Fitting a minibinder to a Micrococcaceae tail assembly chaperone

The site on this tail assembly chaperone from Micrococcaceae posed a mixed chemical problem. Its largely helical surface set oily methionine, isoleucine and phenylalanine side chains among glutamates, so a binder had to cover nonpolar patches while accommodating nearby negative charge. Nothing here was measured: all structures and outcomes are computed predictions.

Target sequence: MPVSKSRKGGRSTKKQYSFVKFEFEGFNDPFELPSFEQMPIGIIEAMEKGNISKIVGWLDSAGVDKSTLDDFRELSQEEVMPFTEAWGNGQPVGLGNSES

Starting binder, 93 residues: DEDESEKEEKLRVFFLLFFFGRRPDIIAGFDPDYGERLLERNYKYADEILPYFSKKDIIRLIRVARFFIKSDKSRISRYGKKFLEKLLKRLKQ

Computed backbone of the complex, before any changes:
């Protein structure tokens, strides 16, 4: 069967994300999330339409652990703005400490 | 009693401005009509959301405002100038 005529779609390899780490008031453990600037355009489009569940799906696929996702789901509306600011200013984590 | 739709809209405007301030490279290609709507919506909410941006992020947003000020569409340029005025006022605080 000539399967090669159709598009496969999707990425050819799994995307690697750079992570940041930050503490946020009200949580026992720091958050480790992909850097804010790496957010896929499709997530931004979903946010504009009010579908915030796409962010959680992205974070899960990017390798954020389950306990961190559970904490993320606990954020209240009044925490969203300061949390976003903390996320954008998080410290790079792991193998990426190369530019010192 | 508060309007939940308006609260959600403020959060969305904040989040999107925060993102575009750090990724201004994609503003022009994201959705031209969206850029106009974002600037118009931000003007309505700016006094409530700008205090949540650090001064570093406010400076990033000045670049976003200047991008729209240079637009050949006069309506977009006017909203860019109004946005810039609010950003500069916030930096004085």
């Amino acid at each position: 069967m000539p399967v090669s005529k159709s598009r496969k779609g999707g990425r050819s390899t799994k995307k690697q994300y750079s992570f940041v780490k930050f503490e946020f008031e009200g949580f026992n453990d720091p958050f480790e999330l992909p850097s804010f600037e790496q957010m896929p355009i499709g997530i931004i489009e979903a946010m504009e339409k009010g579908n915030i569940s796409k962010i959680v799906g992205w974070l899960d696929s990017a390798g954020v652990d389950k306990s961190t996702l559970d904490d993320f789901r606990e954020l209240s509306q009044e925490e969203v703005m300061p949390f976003t600011e903390a996320w954008g200013n998080g410290q790079p984590v792991g193998l990426g400490n190369s530019e010192s | 009693d508060e309007d939940e739709s308006e609260k959600e809209e403020k959060l969305r405007v904040f989040f999107l401005l925060f993102f575009f301030g750090r990724r201004p490279d994609i503003i022009a290609g994201f959705d031209p009509d969206y850029g106009e709507r974002l600037l118009e919506r931000n003007y309505k909410y700016a006094d409530e959301i700008l205090p949540y941006f650090s001064k570093k992020d406010i400076i990033r947003l000045i670049r976003v405002a200047r991008f729209f000020i240079k637009s050949d569409k006069s309506r977009i340029s006017r909203y860019g100038k109004k946005f810039l005025e609010k950003l500069l006022k916030r930096l004085k605080q």

The binder presented mainly its first helix, supported by loop residues and helix 3. Each trial edited the template, meaning the best design so far, and was compared with it.

Trial 1 made R23Q and F30Y, and ranked far worse. In the binder's loops, Q23 kept arginine's hydrogen bond to the target's E37 backbone, but Y30 only grazed the target's I41 and I44, where phenylalanine had covered both and E45. The hydroxyl may have suited that oily patch poorly, though the binder's R37 also lost its salt bridge to the target's E48.

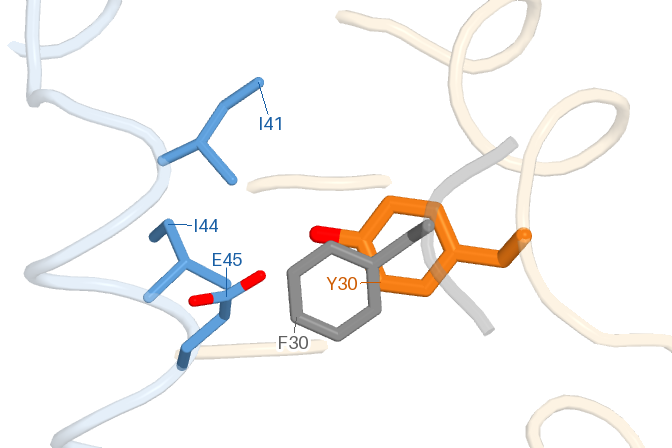
F30Y beside target I41, I44 and E45, with the old side chain gray, the new one orange and target residues blue. In every panel, a dashed line is a polar contact in that particular model; the text follows the consensus of the predictions, so the two can differ.

Trial 2 combined L16I and F18I in helix 1, for a large predicted loss. No reliable binding arrangement emerged. The binder's L16 had been marginal, whereas its F18 had spanned the target's F36, T84, E85 and G88. Isoleucine probably lacked that reach, and two beta-branched residues may also have strained the helix.

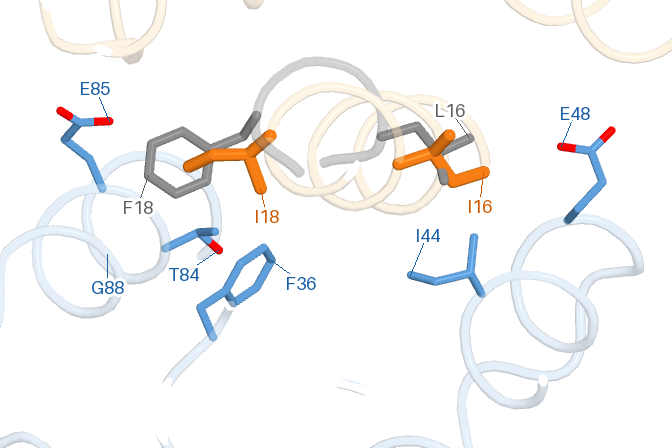
F18I and L16I near target F36, I44, E48, T84, E85 and G88.

Trial 3 introduced L11N and F19Y, also in helix 1, and ranked better. Leucine had rested against the target's Q77, V80 and M81; asparagine gave up M81 but hydrogen-bonded to Q77's side chain and backbone. Tyrosine kept phenylalanine's contacts with the target's F36 and I44 and added a hydrogen bond to its M39 backbone. Both new polar groups found partners, which plausibly explained the gain, and the pair entered the template.

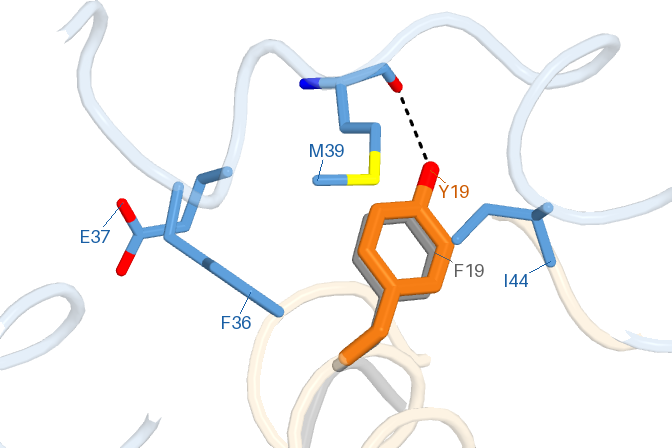
F19Y among target F36, E37, M39 and I44.

Trial 4, F14Y with Y52H, was predicted to strengthen binding. Position 14 in helix 1 still lay against the target's M81 and T84, and position 52 in helix 3 still met M81, so these contacts offered little explanation. Elsewhere, the binder's E8 reached the target's Q77, and its D57 no longer sat close to the target's E85, perhaps easing repulsion. Both edits were carried forward.

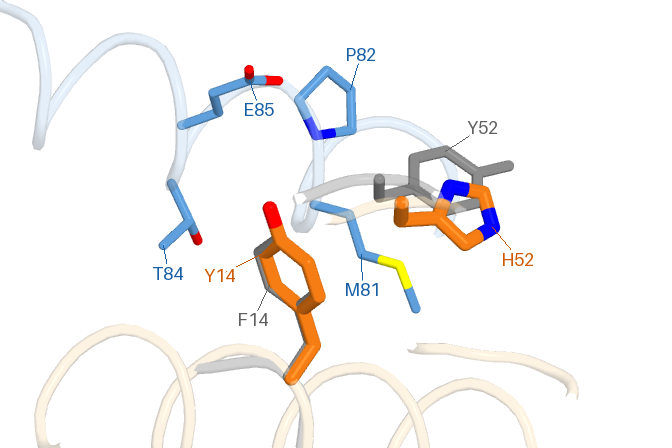
F14Y and Y52H beside target M81, P82, T84 and E85.

Trial 5 tried D1N and F67Y, and the ranking was essentially unchanged. Neither the binder's N-terminus nor position 67 in helix 4 made lasting contact with the target, before or after. The template stayed as it was.

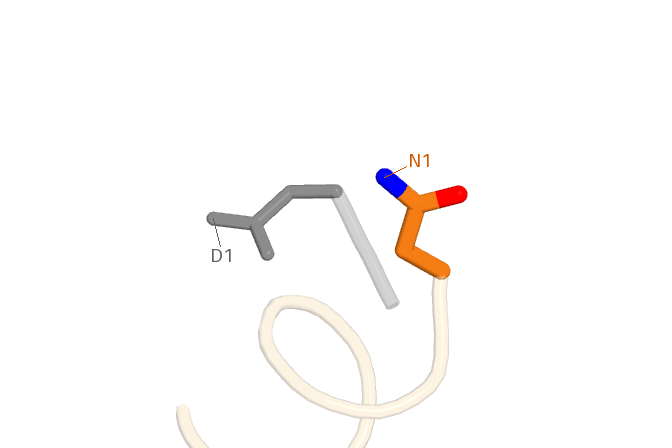
D1N, with the old binder laid onto the new pose and no target residue near enough to draw.

Trial 6 paired F15W with R22Q in helix 1 and ranked much worse. The binder's F15 had nestled among the target's F36, M39, M47, I55 and T84; tryptophan traded I55 for I44. The binder's R22 had formed a salt bridge with the target's E37 and hydrogen bonds to its G88 backbone and N89. Shorter, neutral glutamine merely touched E37, so losing that network was a likely contributor.

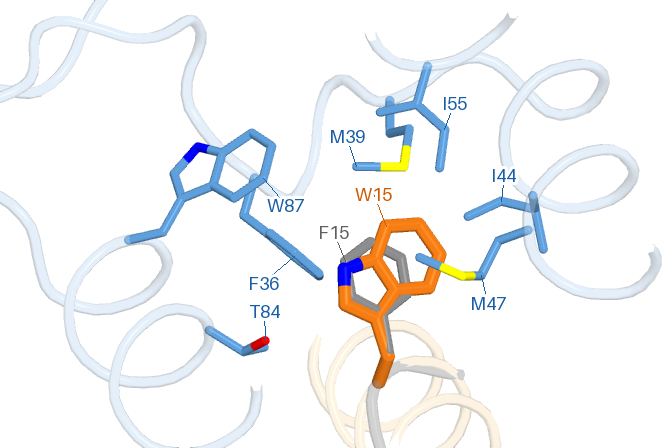
F15W among target F36, M39, I44, M47, I55, T84 and W87.

With F15H and I49A, trial 7 brought a large predicted loss. The complex could not be modelled with confidence. The binder's I49, in helix 3, had only brushed the target's M81, so suspicion fell mainly on placing a polar imidazole in the greasy pocket that phenylalanine had filled.

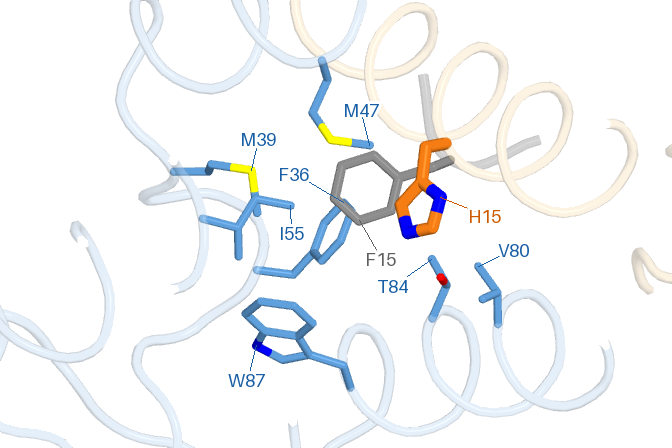
F15H, laid onto the earlier design's pose, near target F36, M39, M47, I55, V80, T84 and W87.

Trial 8 made F20Y and Y34S, and ranked about level with the template. In helix 1, Y20 stayed against the target's I44 and added a hydrogen bond to its E48. In helix 3, the small serine nearly lost touch with E48, and the binder's R37 lost its salt bridge there. Gains and losses may have cancelled, and neither edit was kept.

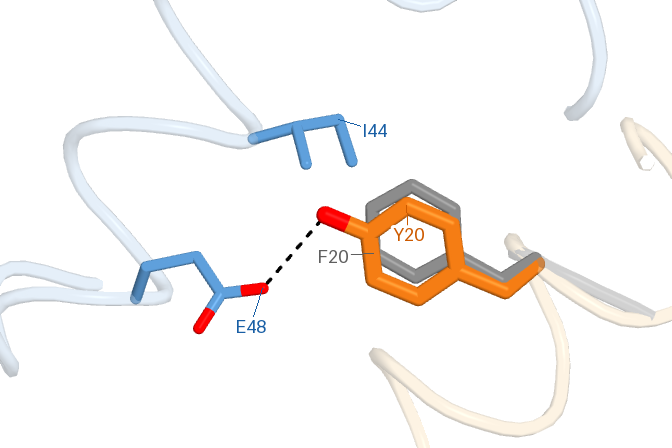
F20Y beside target I44 and E48.

Trial 9, E8G with I26M, made no clear difference to the ranking. Glycine in helix 1 all but gave up glutamate's contact with the target's Q77, while methionine in helix 2 met the target's I41 as isoleucine had. These peripheral positions seemed tolerant, but the template was retained.

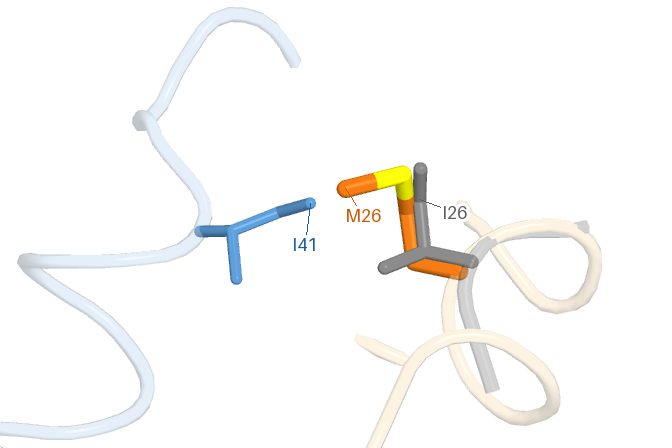
I26M next to target I41.

Trial 10 combined R12H and F15W, and was predicted to weaken binding. In helix 1, arginine had stretched along the target's M47, E48 and G50; histidine reached only M47, hydrogen-bonding to its backbone. Tryptophan this time kept phenylalanine's partners and added a hydrogen bond to the target's T84. Lost positive charge near E48 or a crowded pocket could have outweighed the new bonds.

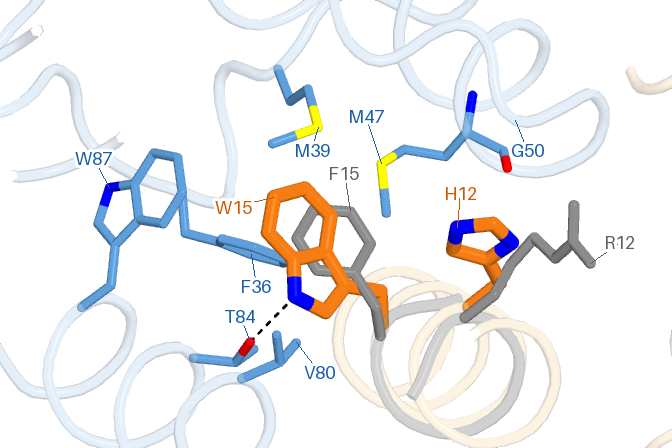
F15W and R12H near target F36, M39, M47, G50, V80, T84 and W87.

Trial 11 brought together F15S and R23Q, and ranked far below the template. The prediction gave no trustworthy placement. Serine would have left the target's hydrophobic pocket largely empty, although glutamine also removed a positive charge beside the target's E37.

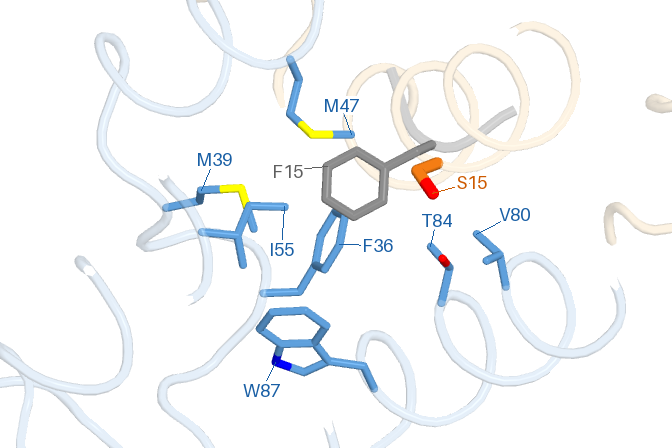
F15S, laid onto the earlier design's pose, near target F36, M39, M47, I55, V80, T84 and W87.

In trial 12, R22W and F30Y produced a large predicted loss. Tryptophan lay against the target's F36, E37 and G88 but made none of arginine's polar bonds. Tyrosine held only the target's I41, giving up I44 and E45. Both changes echoed earlier losses at these positions, and their shares could not be separated.

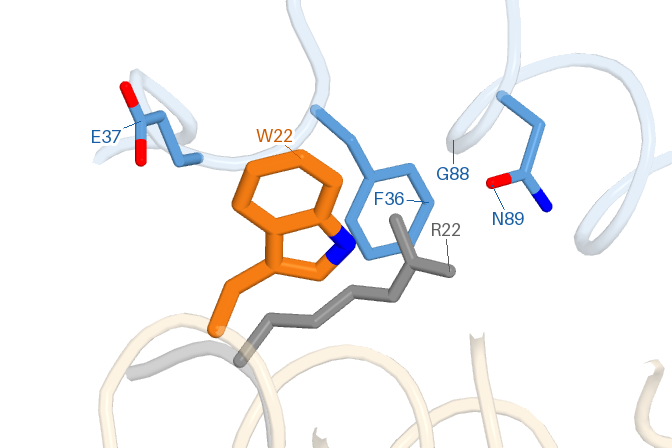
R22W beside target F36, E37, G88 and N89.

Trial 13 tested F15R and F30W, which ranked far worse. No dependable complex was predicted. Arginine would have put a charge among the target's F36, M39, M47 and I55, where burial is costly, and tryptophan may have been too bulky for the loop's seat on the target's I41 and I44.

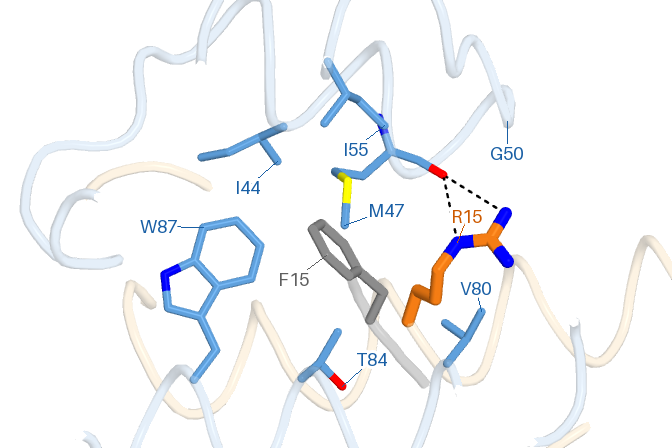
F15R near target I44, M47, G50, I55, V80, T84 and W87.

Trial 14 made R23E and R37L, a predicted loss. In the loop, glutamate still touched the target's E37 but lost the backbone hydrogen bond and brought a like charge. In helix 3, leucine could not replace the salt bridge to the target's E48. Both edits probably worsened the match to this acidic surface.

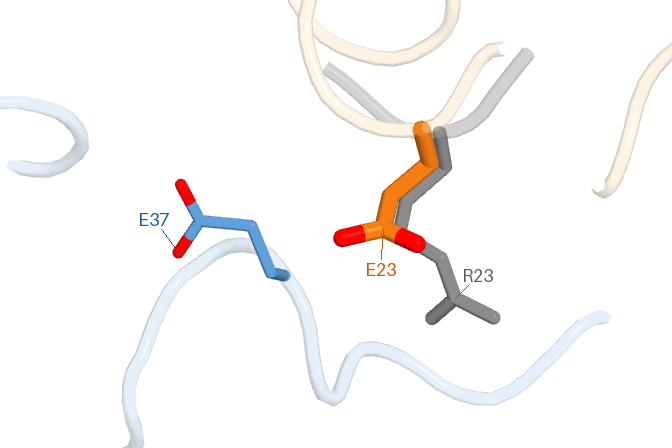
R23E next to target E37.

Trial 15, E8I with R23H, ranked worse. Isoleucine preserved the contact with the target's Q77. Histidine hydrogen-bonded to the side chain of the target's E37 instead of its backbone, and the binder's F15 slipped away from the target's I55. That slip also occurred harmlessly in trial 9, so losing arginine's charge or backbone bond seemed the likelier cause.

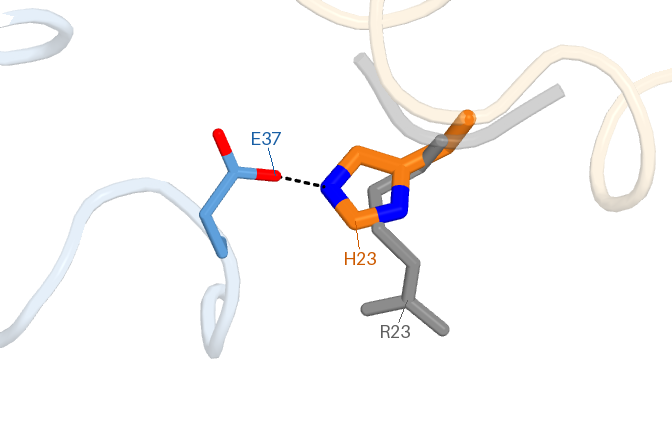
R23H next to target E37.

Trial 16 used F18L and Y34H, and was predicted to weaken binding. Leucine kept the target's F36 and T84 but fell short of E85 and G88. Histidine retained tyrosine's contact with the target's E48 and added a hydrogen bond. As in trial 2, an aliphatic side chain at binder position 18 appeared a poor substitute for the broad ring.

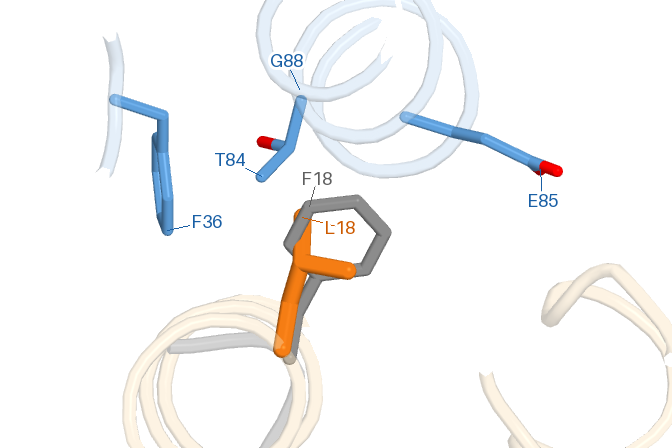
F18L beside target F36, T84, E85 and G88.

Trial 17 made N11E and Y19W, and ranked much worse. The binder could not be placed with any certainty. Glutamate lacked the amide that had bonded to the target's Q77 and brought negative charge near its E78, while tryptophan lacked the hydroxyl suited to the target's M39 backbone. Either could have been responsible.

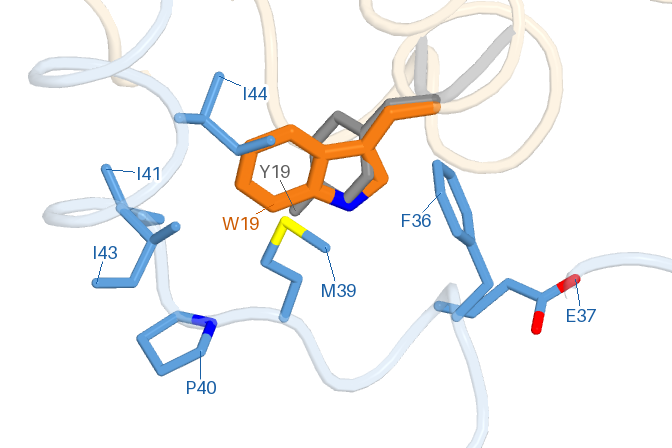
Y19W, laid onto the earlier design's pose, near target F36, E37, M39, P40, I41, I43 and I44.

The best design overall was the template from trial 4, carrying L11N, F14Y, F19Y and Y52H. It ranked far better than the start, with a confidently predicted interface.

Final sequence: DEDESEKEEKNRVYFLLFYFGRRPDIIAGFDPDYGERLLERNYKYADEILPHFSKKDIIRLIRVARFFIKSDKSRISRYGKKFLEKLLKRLKQ

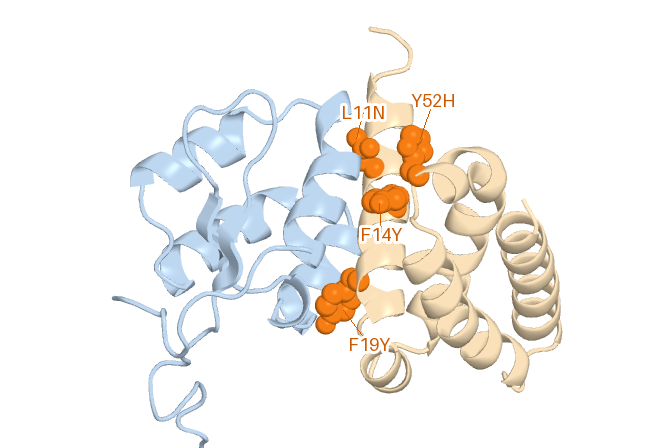
The final complex, with the target pale blue, the binder pale orange and side chains that differ from the start as orange spheres.

Since edits came in pairs, the preferences of single positions remain inferences. The predictions favored a binder with phenylalanine at 15 in the pocket of target F36, M39, M47 and I55, at 18 across target F36, T84, E85 and G88, and at 30 over target I41 and I44. They favored polar groups with ready partners: binder N11 for target Q77, and binder Y19 for the target's M39 backbone. Binder Y14 and H52 together suited the surface around target M81.

Around that core, the predictions favored arginines, at binder positions 22 and 23 facing target E37 and, less certainly, at 12 and 37 facing target E48, alongside the untested binder R41. They argued against polar, charged or oversized replacements at 15, aliphatic ones at 18, larger aromatics at 30, and giving up positive charge beside the target's E37.